Side-chain edits in a minibinder against a Motilimonas UPF0231 family protein

A leucine on a beta strand stands out in the site modelled on this UPF0231 family protein from Motilimonas, with both helices of an 80-residue minibinder meeting over it. Glutamates, arginines and further leucines lie around it. Nothing was tested in the laboratory, so all structures and effects on binding are a model's predictions.

Target sequence: MEFEFKRDMFGDTVKAQFSMGHEAVGAWLEQECVNQPERVTRLLKQIKLLQANELEQLELLGAEYSLFLNQEEAKVIANHLLHQVEDELEPDFHLYQDESMAMSGLEDFQVMLESFQQFASKG

Starting binder: NKIKKIKIKIKIKMLIRLIKQLKSQRKRLKKMNEYYKKLAKSKKAQEVLKEIQEENQYYYNEKKKRIKILKILIIILLLQ

In silico complex, binder last:
């Protein structure tokens, strides 16, 4: 998973550019984290608890995207797909991967969040 | 007229979609709370899970507010 963070021309908004297959991570970050810096801090603590086997899994709802973590991976799913995923055991992932759903390793997701936190703290 | 009927139909479709999302989120919140009751044995894990529950409840309540606003907009369109 490759990523880059930029501020717009006016410095008011953050753009998160992600590699192919991880665009939904960028959308989740822009929608759910940019205006909530304490959420990133809490997520990093929660990831450490997953890595220490203090927690097995976490589900975090958002306004437009939801985050699902376990001890090995992170999954981002657009909220408009959640009822389909719950109703279907094996949904067709190929139609949704680029814009509505993405997965990464937990450690890759952690590194990304740490990078975003550093970017956001430098202004 | 036809334009007014189309606007109302679009908003009703959006309302149905949001209600389905709210029902899904409610089911997930209930499952999470049951899971946490079984596994929240350490004080540290209990505190983190409580924070997660409060945050998830906030987003559930925000979606309930959007549904209420959309219902009001539909009523306004019907009275015009």

That leucine is target L61. Each step edited the current lead, the best binder up to that point, and was judged against it.

Step 1 combined I52Y and R66Q in the binder's second helix. I52 lay against target Q46, L58 and L60, while R66 formed a salt bridge with target E64. The variant was far inferior by the score and could not be placed reliably on the target. Tyrosine may have crowded the leucines, or the lost charge pair may have mattered.

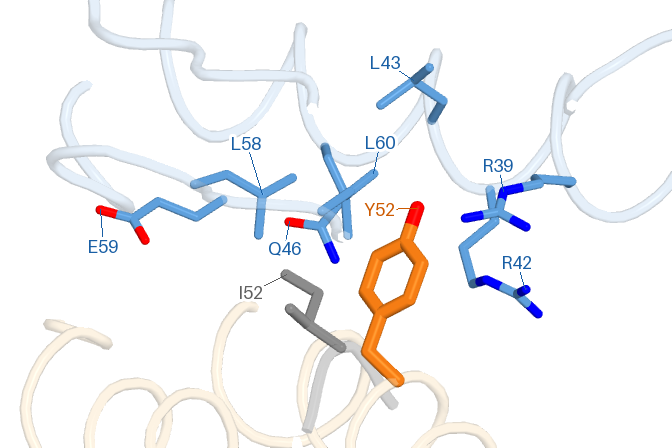
I52Y near target Q46, L58 and L60, with the old side chain gray, the new one orange and target residues blue. Only one of the repeated predictions is pictured each time, with dashes for its possible hydrogen bonds; the text counts only contacts that most of the models share.

Step 2 paired L29Y in the first helix with A45Q in the second, where the old residues touched target L61 and L55, respectively. By the score, the result was greatly inferior. No dependable complex emerged, perhaps because one or both nonpolar contacts could not accommodate a larger, more polar group.

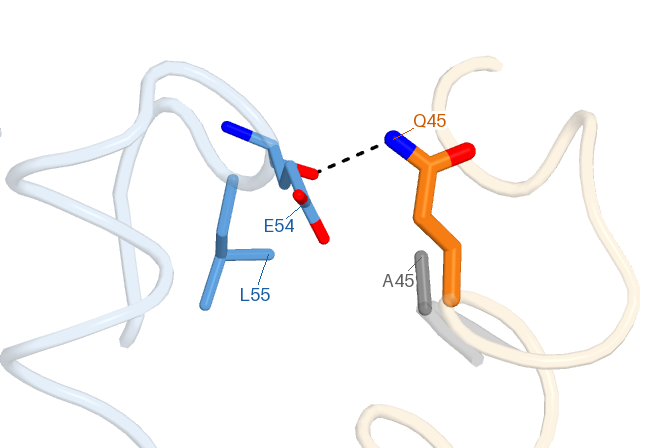
A45Q beside target E54 and L55.

Step 3 made Q21M and S24L in the first helix. Q21 grazed target N79 and H80, and S24 touched target H83 and hydrogen-bonded to E86. This pair proved inferior by the score. Methionine settled against N79 and H80, and leucine against target L82 and E86, but the added packing possibly failed to repay the lost hydrogen bond.

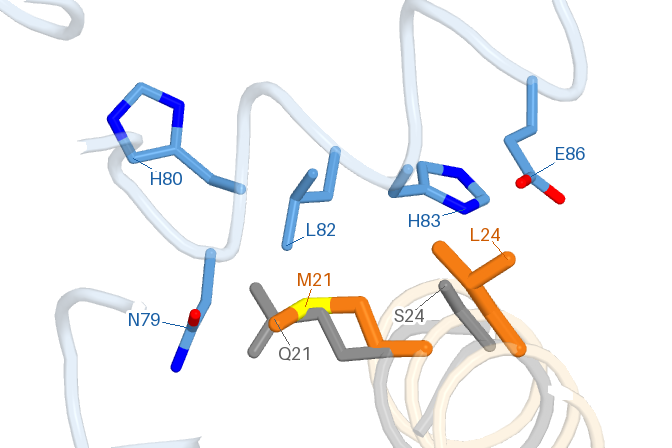
Q21M and S24L with target N79, H80, L82, H83 and E86.

Step 4 introduced Y59T in the second helix. The tyrosine hydrogen-bonded to target Q36 and R39 and covered L61, G62 and A63. The edit left the design far inferior by the score. Its placement became uncertain, suggesting that this version of the binder relied on the ring's broad reach.

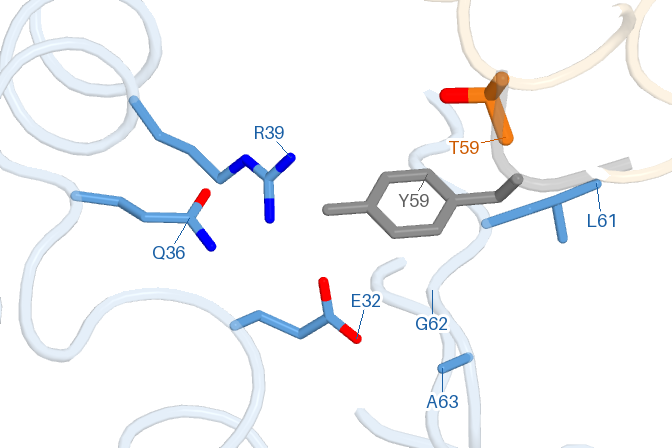
Y59T near target Q36, R39, L61, G62 and A63.

Step 5 applied S24T to the serine that met target H83 and E86. The variant was superior by the score and became the current lead. Threonine rested on target L82, while binder Q21 gained contact with target N79 and binder L39 made a backbone hydrogen bond to target E56. The extra methyl group plausibly supplied nonpolar contact while keeping the side chain small and polar.

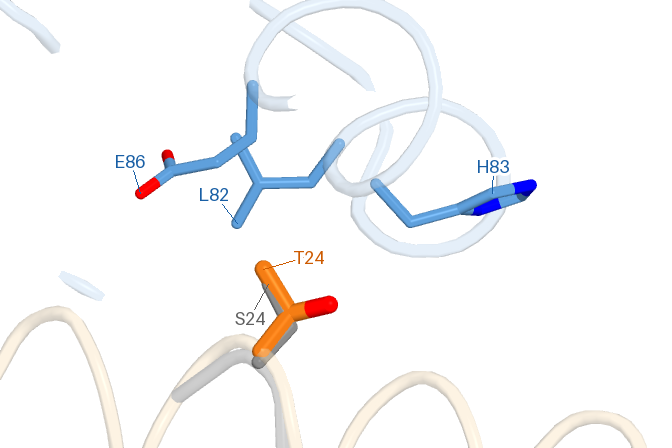
S24T beside target L82, H83 and E86.

Step 6 combined S42N, in the loop between the helices, with Y59T. S42 hydrogen-bonded to target E54, and Y59 still contacted target R39, L61, G62 and A63. The combination came out superior by the score, and both edits were kept. N42 retained a bond to E54, T59 touched G62, and binder K63 bonded to the backbone of A63. The contrast with step 4 could reflect S42N, the inherited S24T or both; the contacts did not settle it.

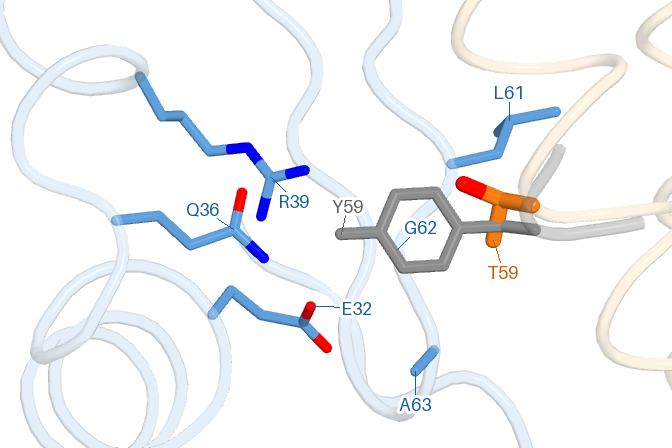
Y59T with target R39, L61, G62 and A63.

Step 7 made Q25F at a first-helix glutamine that leaned on target L61. By the score this design was superior, and it took over as the current lead. Phenylalanine kept that contact and also reached target N79 and L82. Its ring probably suited the nonpolar surface between the two leucines better than an amide did.

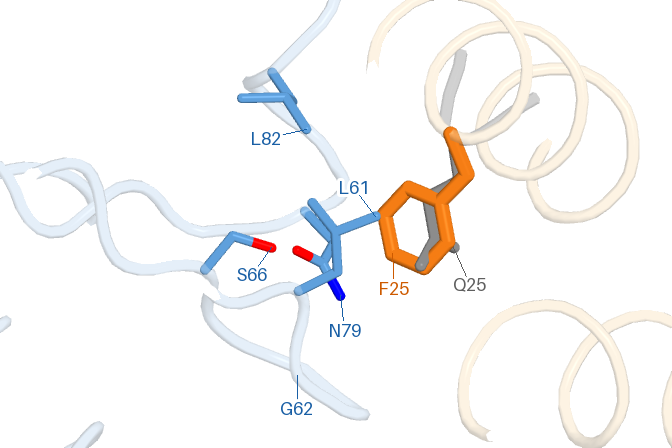
Q25F among target L61, N79 and L82.

Step 8 tested N56L in the second helix. The asparagine hydrogen-bonded to the backbone of target E59 and L61 and touched L60 and L61. The variant was inferior by the score, and by a wide margin. Leucine still met L61, but although similar in size, it had no amide to pair with the strand's backbone, the likely cause of the drop.

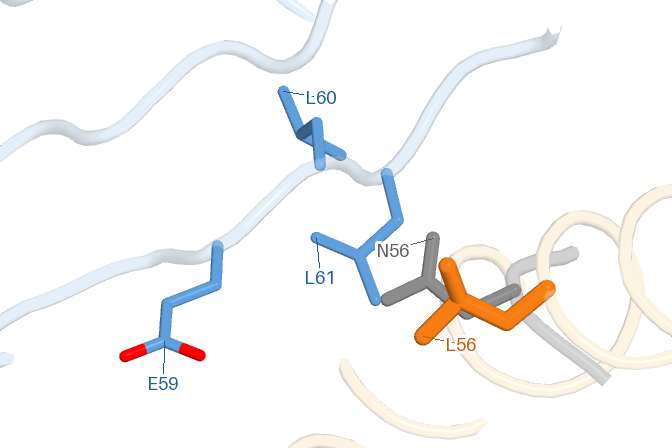
N56L against target E59, L60 and L61.

Step 9 made E55L in the same helix, where the glutamate formed salt bridges with target R39 and R42 and touched L60. The score rated the change inferior. Only the L60 contact survived at this position, suggesting that the arginines favored an acidic partner over nonpolar packing alone.

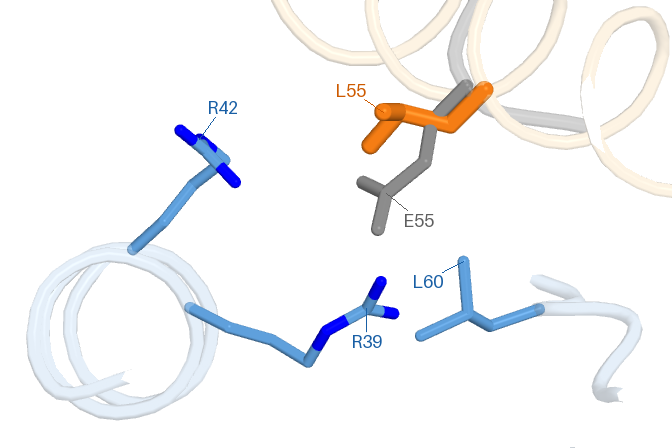
E55L near target R39, R42 and L60.

Step 10 introduced L29W at a leucine resting on target L61. This design was greatly inferior by the score. Tryptophan scarcely reached L61, and binder F25 lost contact with target N79 and L82. The bulky ring apparently disturbed the neighboring packing.

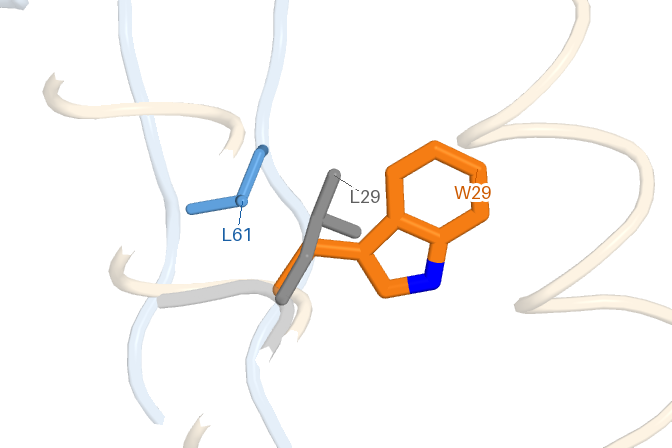
L29W beside target L61.

Step 11 joined R28G with N56R. R28, in the first helix, formed salt bridges with target E59 and E86, and N56 bonded to the target strand's backbone. Far inferior by the score, the variant had no trustworthy bound arrangement. Glycine removed a charge and may have weakened the helix, while arginine was probably too long to replace asparagine; their effects could not be separated.

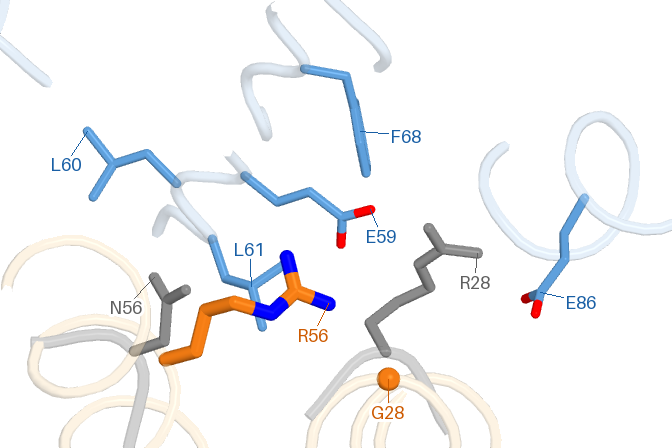
R28G and N56R, laid onto the earlier design's pose, near target E59, L61 and E86.

Step 12 tried N56V, again at the asparagine bonded to the backbone of target E59 and L61. The outcome was far inferior by the score. Valine touched L61 without hydrogen bonding, and binder L29 lost its contact there. A smaller side chain thus failed too, pointing to the missing amide more than to size.

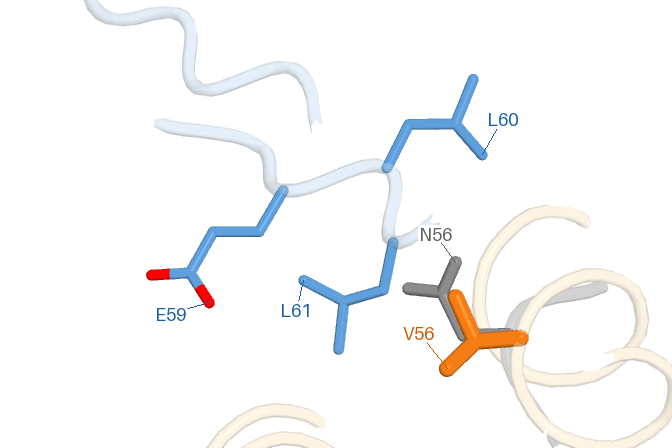
N56V against target E59, L60 and L61.

Step 13 made R28H at the arginine paired with target E59 and E86. The design was about level by the score, and the current lead stood. Histidine hydrogen-bonded to both glutamates and touched target L61 and F68, while binder K31 formed a salt bridge with E59. These contacts plausibly made up for those of arginine.

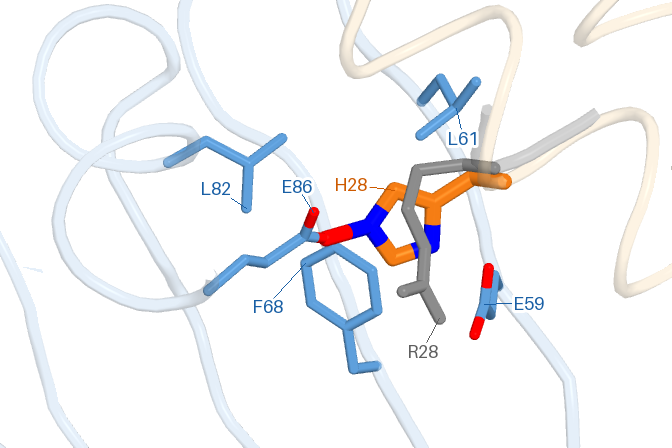
R28H among target E59, L61, F68 and E86.

Step 14 applied Y35A in the first helix. The tyrosine lay along target L55, E56 and Q57 and bonded to the E56 backbone. The score was essentially unchanged, and the edit was not kept. Alanine made no lasting contact, but binder L39 and K41 gained backbone hydrogen bonds to target E56 and E54, respectively, which may have compensated.

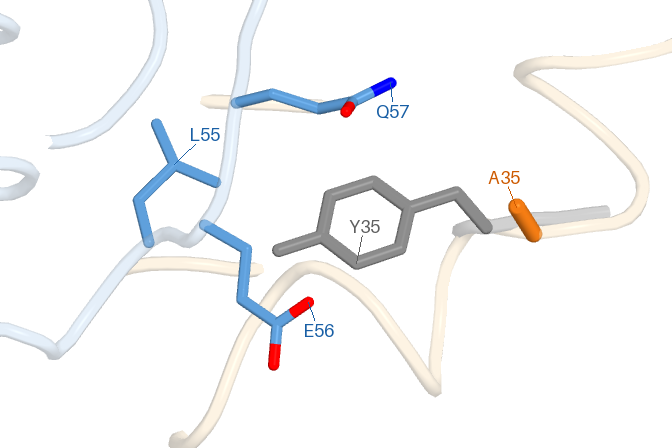
Y35A beside target L55, E56 and Q57.

Step 15 introduced Q21K where the glutamine touched target N79. By the score, lysine was greatly inferior. The model found no convincing placement for the binder. A positive charge may have been unwelcome here, though the modest original contact did not explain so large a loss.

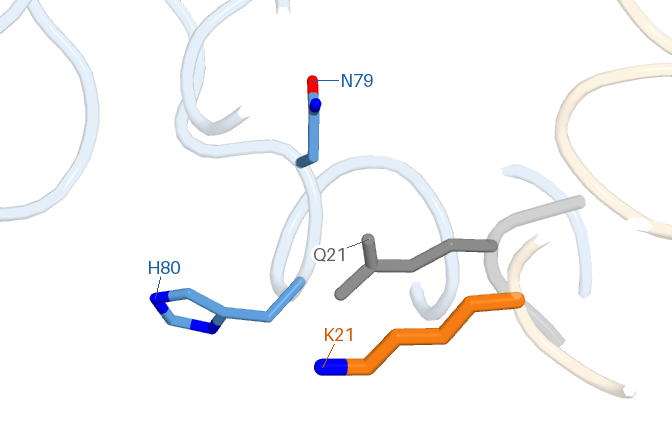
Q21K near target N79 and H80.

Step 16 made A45I at an alanine that now only brushed target E54 and L55. The variant was comparable by the score and was not carried forward. Isoleucine rested on E54 and binder E51 gained a salt bridge with target K45, while binder E55 lost contact with target L60. Gains and losses seemingly balanced.

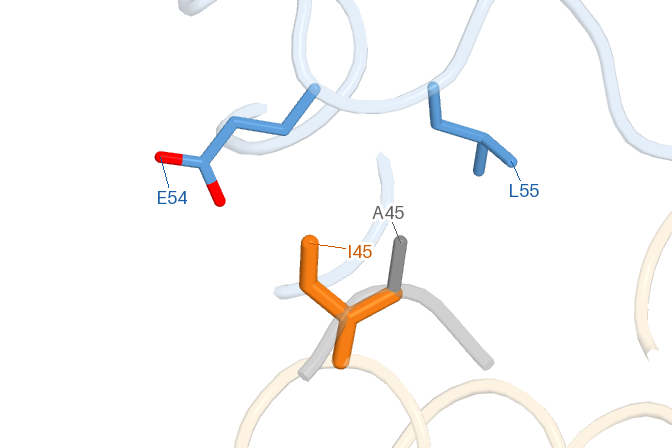
A45I beside target E54 and L55.

Step 17 combined F25N and M32K in the first helix. F25 spanned target L61, N79 and L82, and M32 lay against target E59. The pair was inferior by the score. Asparagine kept only L61, and lysine found no stable partner despite the nearby glutamate. Reduced packing was the likely cause, but neither edit was tested alone.

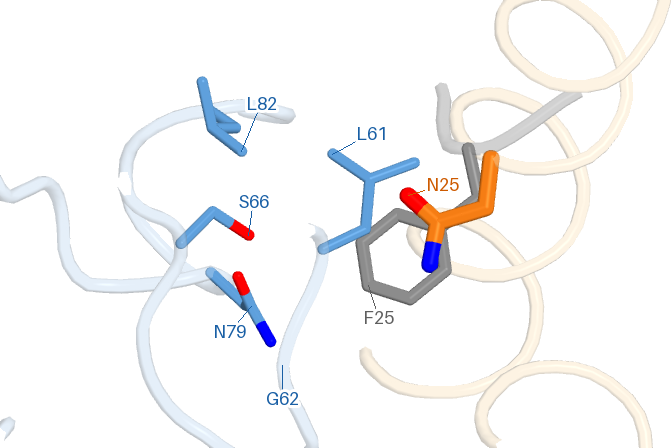
F25N among target L61, N79 and L82.

The best design overall was the one from step 7, carrying S24T, Q25F, S42N and Y59T. It was far superior to the start by the score, and its interface was predicted with confidence.

Final binder: NKIKKIKIKIKIKMLIRLIKQLKTFRKRLKKMNEYYKKLAKNKKAQEVLKEIQEENQYTYNEKKKRIKILKILIIILLLQ

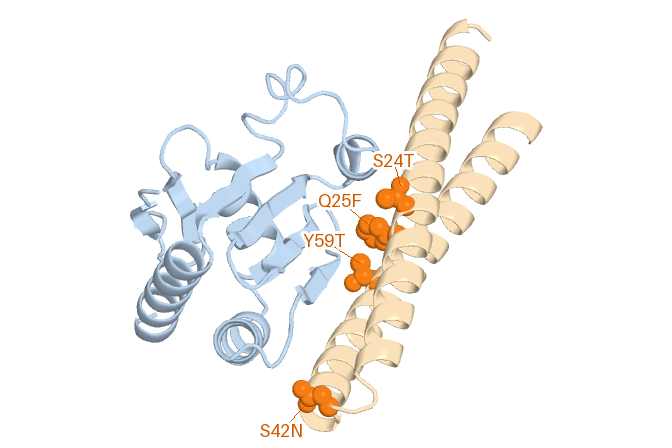
The final complex, with the target pale blue, the binder pale orange and side chains that differ from the start as orange spheres.

The predictions favored a binder that hydrogen-bonds to the target strand's backbone and packs around target L61. That meant asparagine at binder position 56, phenylalanine at 25 to span target L61 and L82, leucine at 29 and threonine at 24. Around this core, they favored an acid at binder position 55 facing target R39 and R42, and arginine or histidine at 28 to engage target E59 and E86. Binder Q21 and I52 appeared worth keeping, although I52 was never edited alone, and T59 was favored only alongside N42 and T24. Binder positions 35 and 45 tolerated alanine and isoleucine, respectively. Predicted binding suffered with nonpolar replacements at 55 or 56, a bulky aromatic at 29 or lysine at 21, making these the changes to avoid.